The target is a KTSC domain-containing protein from Rhizobiaceae, and the sequence used here may be only one domain of it. The binder is a nanobody of 112 residues. Both chains are numbered sequentially from their first residue, so the nanobody numbers do not follow an antibody scheme.

Target sequence: MSTLDDGRVDGKYPLTYRNFGAIFIALRGVSMRLRIAFVFAVLAVSPVSAEELCPKYGKCVPADQFACQEVDRSSVVTRVCYNEAKAYMIIRLKKTDYHYCDVDPATVSDLLTSQSIGRFYNKHIKGSATNGRFDCRTHPVPTF

Starting binder sequence: EVQLVESGGGLVQAGGSLRLSCVASGITLGKNPVAWYRQPPGNERDWVATIITSMTFYADSVKGRFTVSRDNAKNTLYLQMNSLEPEDTATYYCWDVNRDIWGQGTLVTVSS

Modelled complex:
Amino acid sequence: MSTLDDGRVDGKYPLTYRNFGAIFIALRGVSMRLRIAFVFAVLAVSPVSAEELCPKYGKCVPADQFACQEVDRSSVVTRVCYNEAKAYMIIRLKKTDYHYCDVDPATVSDLLTSQSIGRFYNKHIKGSATNGRFDCRTHPVPTF
Amino acid sequence: EVQLVESGGGLVQAGGSLRLSCVASGITLGKNPVAWYRQPPGNERDWVATIITSMTFYADSVKGRFTVSRDNAKNTLYLQMNSLEPEDTATYYCWDVNRDIWGQGTLVTVSS
């Protein structure tokens, strides 16, 4: 019996972590029996996470350079990440990230506000439907 | 019942500023896409701006002058309009995209 098929729990975007560890909040109730070990473990642990977006056909890029929108109303398009200054979009289709270049902000807004996000992608973004209009092979790929 | 109510329109001189509000009742705006449109007198409704969670998008004609924002605690969408021009004269509407619900509109008149 499958009990865990809701990808939305795992689709939540974590906050970008560029700063030092915010391990935690309060150690109230830590007994004297563990103080020495806890002090060393706490001081030795610094949660540093450099989350990256790794499109299938491109280099990994720092996620904190993108605004990302989790998509709950499409079973195919599950996340859209966009850097407006560089006109660079990374779309997650199911479990795989794909990149698109020279994407204007109006197109990204239209995608995210369309009645069917999946149909919009297939018709207006996908390379075979647009004669490669946003294909990163024929556009400069941004560096970060 | 579900309503979006715009307010904050009025008469302003060119170069001035206004802040429009769109208050939702009966629904939570939350992370859902919400947009501002405007209808100049005698013309079709034009897209102005969209906010989706933390993403914001602007029409070229308003980029750099208008700022859309959201206050989830007040269930309210804002449009800050600066450096207003006579061409910005229109009735402004907010739109809950997923529910296809429009507000009644608020009139902005920019005089020269």

The site on the target joins strand residues A67, C68, Q69, Y82 and E84's neighbouring surface to a helical stretch running through P105, A106, V108, S109, L112 and T113. It is mostly small or greasy, with polar points at Q69 and S109 and charges at E84 and R73. In the starting model, the binder's CDR2 covers most of it. Binder I52, M55 and F57 supply nonpolar contacts, T50 hydrogen-bonds to target S109, and T53 hydrogen-bonds to target Q69. Framework residue W47 rests against A106 and S109, while K63 forms a salt bridge with E84. From CDR3, V97 meets T113 and N98 meets R73.

Structures here are modelled, and each swap's effect on binding is judged in silico from a model's own rating of the interface; nothing is measured.

### Trial 1: S54G and F57L

Two CDR2 swaps are made together, S54G and F57L, and the pair is predicted to strengthen binding. It becomes the current lead. S54 has no steady contact with the target, whereas G54 hydrogen-bonds to target Q69 through its backbone. F57 touches Y82, P105, V108, S109 and L112; the smaller L57 keeps Y82, V108 and S109. Binder M55 also gains contact with Y82. The new hydrogen bond may help offset the lost ring contacts, but the trial does not separate the two swaps.

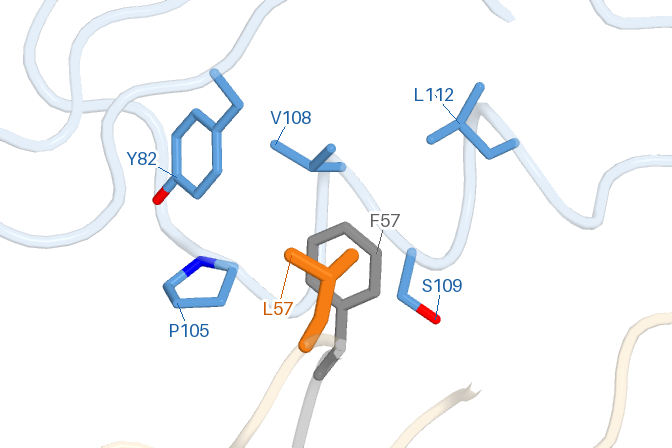
F57L on the binder, with the old side chain gray, the new one orange and target residues Y82, P105, V108, S109 and L112 blue. In every panel, a dashed line is a polar contact in that particular model; the description keeps to bonds found in a majority of the models.

### Trial 2: M55I

M55I, in the middle of CDR2, leaves predicted binding about where it was, so the current lead stands. M55 lies against target A67, C68, Y82 and L112. I55 keeps A67 and C68, gives up Y82 and L112, and picks up Q69. Both side chains are nonpolar, so a near-even trade is plausible.

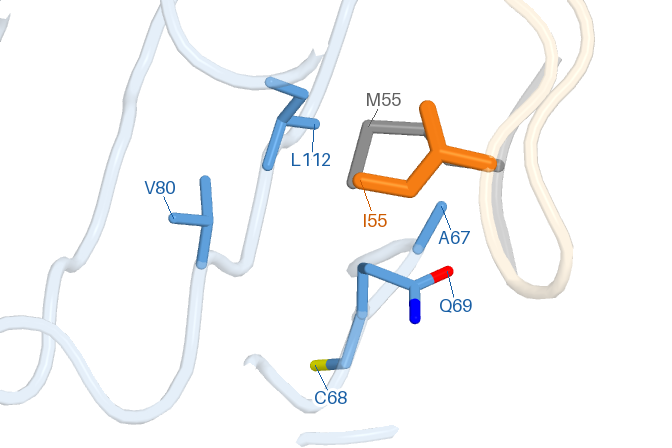
M55I, with the old binder laid onto the new pose, beside target residues A67, C68, Q69, V80 and L112.

### Trial 3: T56I

T56I, also in CDR2, comes out ahead in the prediction and is carried forward. The contacts offer little explanation: both T56 and I56 make only marginal contact with target E84. The swap replaces a polar side chain with a nonpolar one, but no new partner on the target accounts for the gain.

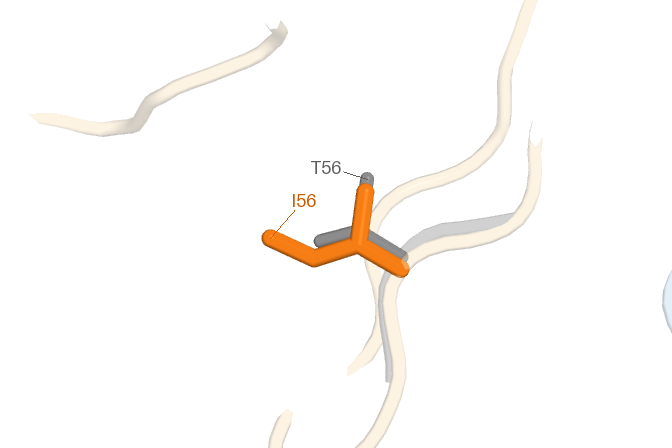
T56I on the binder, with no target residue close enough to be drawn.

### Trial 4: M55I

M55I returns, this time on a lead that carries I56, and it comes out behind in the prediction. M55 stays. The contact changes match those seen in trial 2: Y82 and L112 are lost, Q69 is gained, and A67 and C68 are kept. Since the same exchange was neutral before, these contacts alone do not explain the drop. The neighbouring I56 is the one difference in sequence between the two backgrounds.

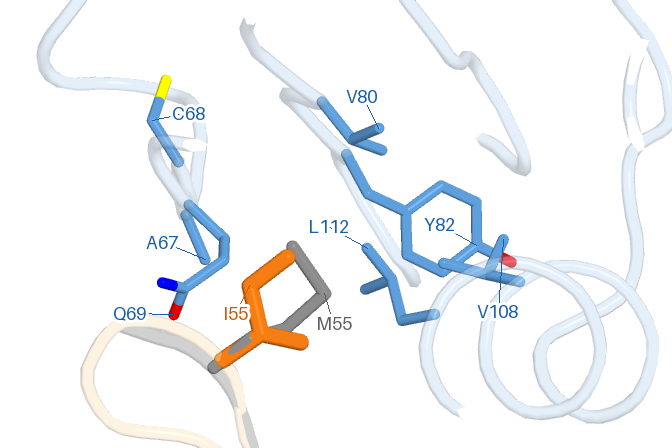
M55I beside target residues A67, C68, Q69, V80, Y82, V108 and L112.

### Trial 5: P33I

P33I, in CDR1, is predicted to strengthen binding by a large margin, and I33 joins the current lead. P33 is only marginally in touch with target T113, while I33 lies against Q69 and L112. The whole binder also settles into a somewhat different pose: T53 now hydrogen-bonds to Q69, and M55 gains E84 but loses C68, Y82 and L112. A likely reason for the gain is that isoleucine adds nonpolar contact with L112, though the shifted pose may contribute too.

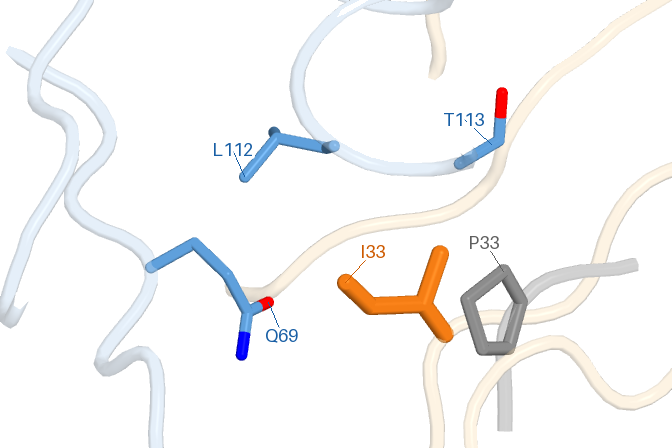
P33I beside target residues Q69, L112 and T113.

### Trial 6: I52V and L57F

I52V and L57F, both in CDR2, are made together, and the pair is predicted to weaken binding severely. The current lead is unchanged. I52 packs against target Q69 and L112, which the shorter V52 scarcely reaches. L57 contacts Y82, P105, V108 and S109; F57 holds on to all of these but S109. Framework W47 also loses P105. Reduced contact across the site probably plays a part, but the fall cannot be assigned to either swap.

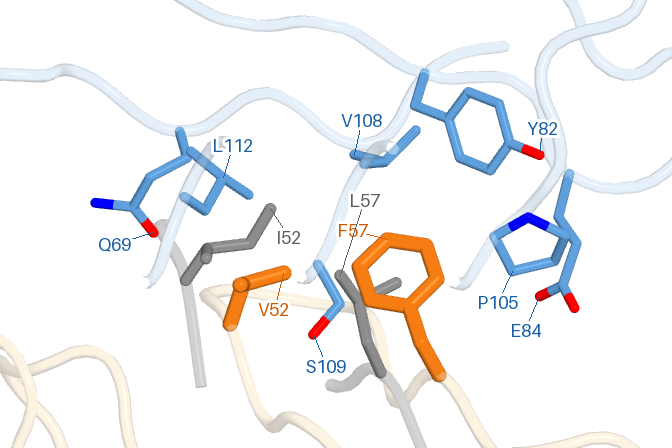
L57F and I52V beside target residues Q69, Y82, E84, P105, V108, S109 and L112.

### Trial 7: I52G and M55I

I52G and M55I are combined within CDR2, and together they are predicted to strengthen binding. Both enter the current lead. I52 gives up its contact with L112, leaving G52 with only a slight touch on target Q69. M55, which had been against A67 and E84, becomes an I55 that meets A67, C68, Q69 and L112. The pose moves again: G54's backbone hydrogen bond to Q69 appears, while L57 loses P105. One inference is that the small glycine leaves room for I55 to take over contacts that I52 used to make. M55I did not help in either earlier background, so its effect seems to depend on its surroundings.

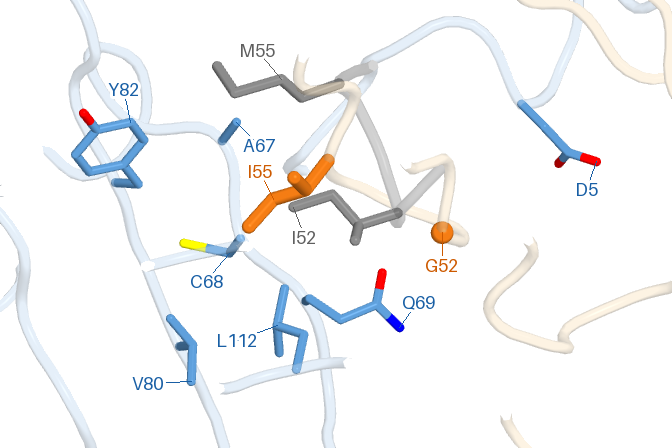
M55I and I52G beside target residues D5, A67, C68, Q69, V80, Y82 and L112.

### Trial 8: I55Y

I55Y puts an aromatic side chain at the centre of CDR2, and predicted binding falls sharply. I55 is kept. It sits against target A67, C68, Q69 and L112, whereas the model cannot place Y55 with confidence. Tyrosine is larger and carries a polar hydroxyl, so it probably suits this mostly small, nonpolar patch poorly.

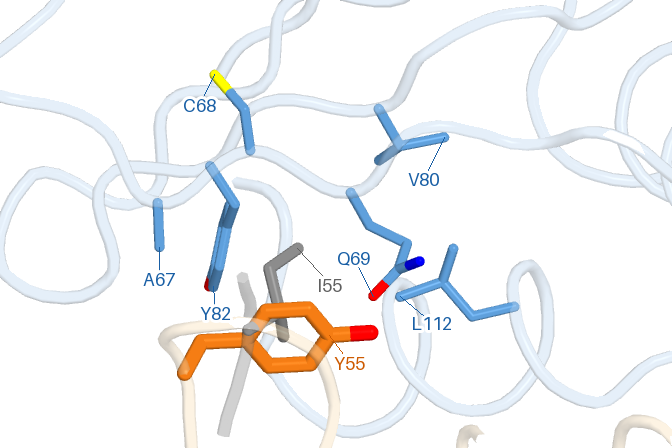
I55Y beside target residues A67, C68, Q69, V80, Y82 and L112.

### Trial 9: G52F

G52F comes out far behind in the prediction, and G52 remains in the current lead. F52 does make contacts, with target A67, Q69 and L112, where G52 only brushes Q69. The cost shows at its neighbours. As the pose shifts, T53 and G54 lose their hydrogen bonds to Q69, and I55 loses its contact with that residue, while L57 regains P105. The bulky ring probably crowds out a better arrangement around Q69.

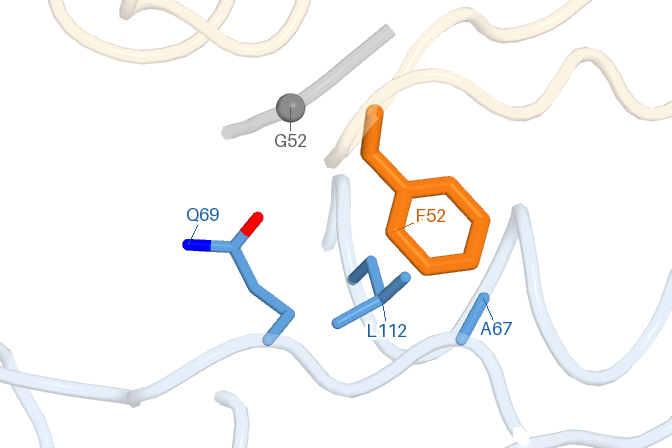
G52F beside target residues A67, Q69 and L112.

### Trial 10: G30D and G52H

G30D in CDR1 and G52H in CDR2 are made together, and they are predicted to weaken binding greatly. Neither is adopted. Residue 30 has no steady contact with the target as glycine or as aspartate. H52 gains a hydrogen bond and packing with target Q69, beyond G52's slight touch. On contacts alone this looks like an improvement, so they do not explain the result, and the two swaps are not separated.

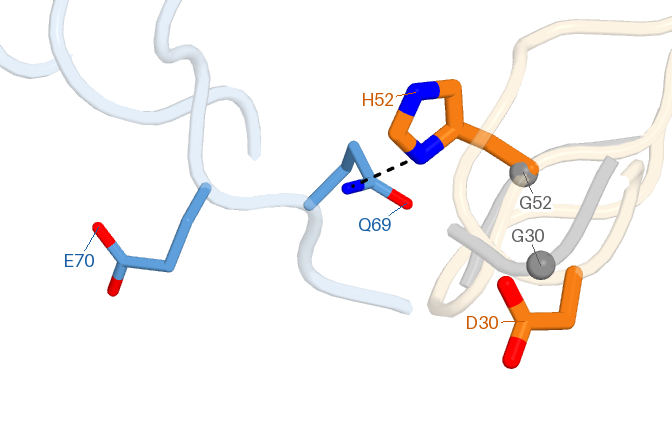
G52H and G30D beside target residues Q69 and E70.

### Trial 11: V97A

V97A, in CDR3, makes no real difference to predicted binding, and V97 is retained. Both side chains rest against target T113. Alanine is smaller but still nonpolar, which fits with so little changing.

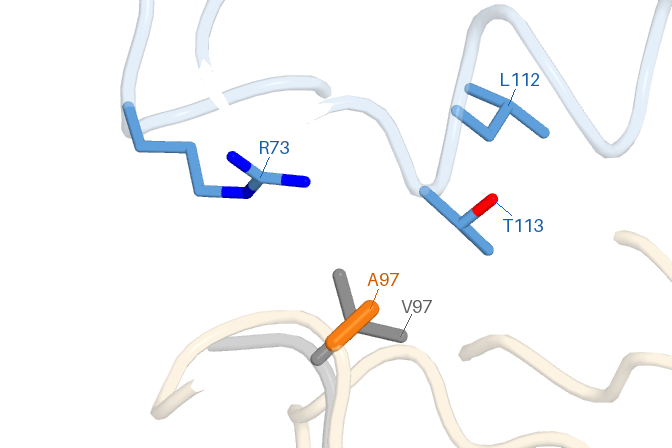
V97A beside target residues R73, L112 and T113.

### Trial 12: I55T and L57F

I55T and L57F are made together in CDR2, and predicted binding drops steeply. The current lead holds. I55 had packed on target A67, C68, Q69 and L112, and L57 on Y82, V108 and S109. Neither T55 nor F57 is placed confidently by the model. Threonine's polarity may suit the nonpolar patch less well than isoleucine, but the trial cannot divide the loss between the swaps.

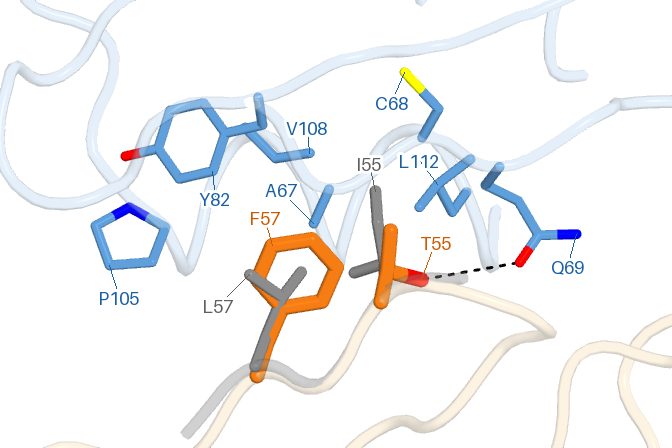
L57F and I55T beside target residues A67, C68, Q69, Y82, P105, V108 and L112.

### Trial 13: T53H and I55V

T53H and I55V, two more CDR2 swaps, come out behind as a pair in the prediction, so neither is carried forward. T53 hydrogen-bonds to target Q69 through both backbone and side chain; H53 keeps only the backbone bond. V55 retains A67, C68 and Q69 but loses L112, and G54's backbone bond to Q69 disappears. Weaker engagement of Q69 is a reasonable explanation, with valine's smaller size a possible second factor.

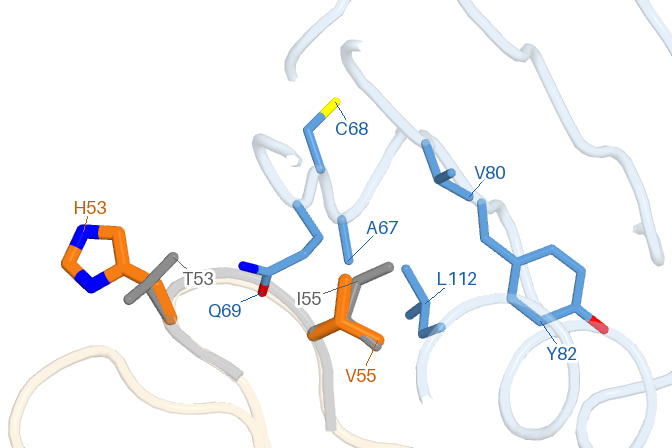
I55V and T53H beside target residues A67, C68, Q69, V80, Y82 and L112.

### Trial 14: T50S and V97Y

T50S in CDR2 is paired with V97Y in CDR3, and the combination is predicted to weaken binding by a wide margin. Both original residues stay. S50 preserves T50's hydrogen bond to target S109. Y97 keeps contact with T113 and adds packing and a hydrogen bond with R73. The pose shifts, bringing I33 against T113 and L57 against P105. With contacts kept or gained, the listed interactions do not account for the loss.

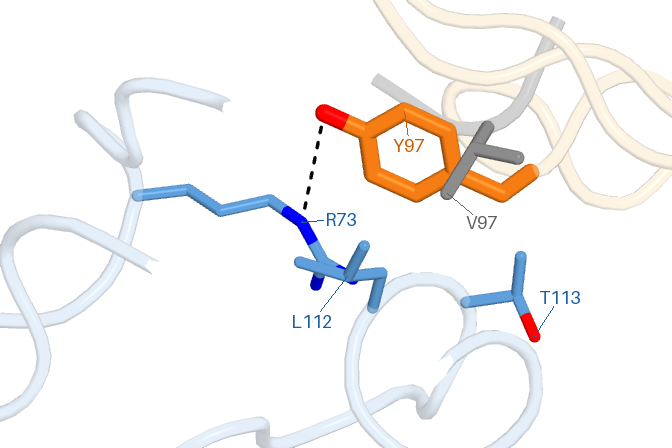
V97Y beside target residues R73, L112 and T113.

### Trial 15: V97Q

V97Q is predicted to weaken binding, and V97 keeps its place. Q97 gives up target T113 but packs on R73, hydrogen-bonds to it, and forms another hydrogen bond to the backbone of L112. The new polar contacts evidently do not compensate in the prediction, and the contact list does not show why.

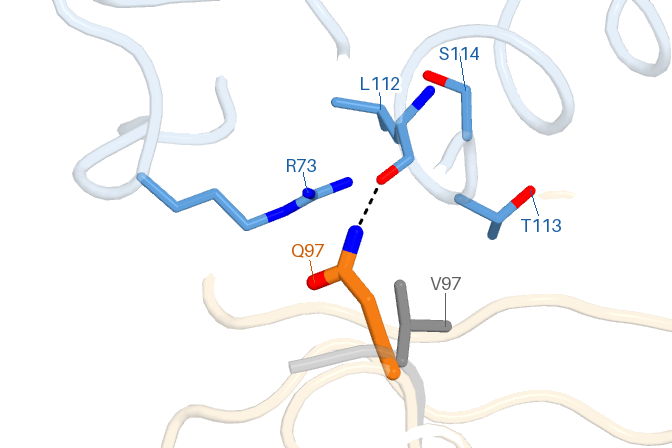
V97Q beside target residues R73, L112, T113 and S114.

### The final design

The best design overall is the lead set in trial 7. It carries P33I, I52G, S54G, M55I, T56I and F57L, and it is predicted to bind far more strongly than the start, with a confidently modelled interface.

Final binder sequence: EVQLVESGGGLVQAGGSLRLSCVASGITLGKNIVAWYRQPPGNERDWVATIGTGIILYADSVKGRFTVSRDNAKNTLYLQMNSLEPEDTATYYCWDVNRDIWGQGTLVTVSS

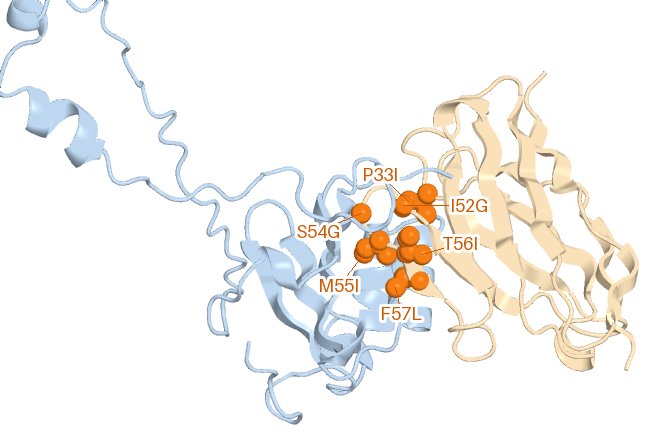
The whole final complex, with the target pale blue, the binder pale orange, and side chains that differ from the start shown as orange spheres.

### What this target wants from a binder

The predictions favor a compact, mostly nonpolar CDR2 that also satisfies Q69. Position 55 sits at its centre. Isoleucine does well there beside G52, covering A67, C68, Q69 and L112, but the earlier trials show that it is no automatic improvement over methionine. Tyrosine is strongly disfavored; threonine and valine also appeared in losing pairs, so their own effects remain uncertain.

At position 52, the predictions favor glycine in this setting. Phenylalanine is a poor choice even though it adds contacts, and histidine lost only in company with G30D. At position 57, leucine looks preferable to phenylalanine, facing Y82, V108 and S109, although every test of that exchange included another swap.

Q69 is best met by hydrogen bonds from T53 and from the backbone of G54. T50 does the same for S109, and K63 pairs its positive charge with E84. W47 adds a broad nonpolar surface against P105 and A106. K63 and W47 were never varied, so their importance is inferred from contacts alone.

In CDR1, a nonpolar isoleucine at 33 has the clearest support: a large predicted gain from a single swap. I56 is also favored, for reasons the contacts leave open. In CDR3, position 97 tolerates a small nonpolar residue, valine or alanine, against T113. Glutamine is disfavored there, and tyrosine is doubtful because it was tested only with T50S.

The broadest caution is against bulk in the middle of CDR2, and against counting contacts as proof of improvement. Several swaps here gain partners on the target and still lose ground in the prediction.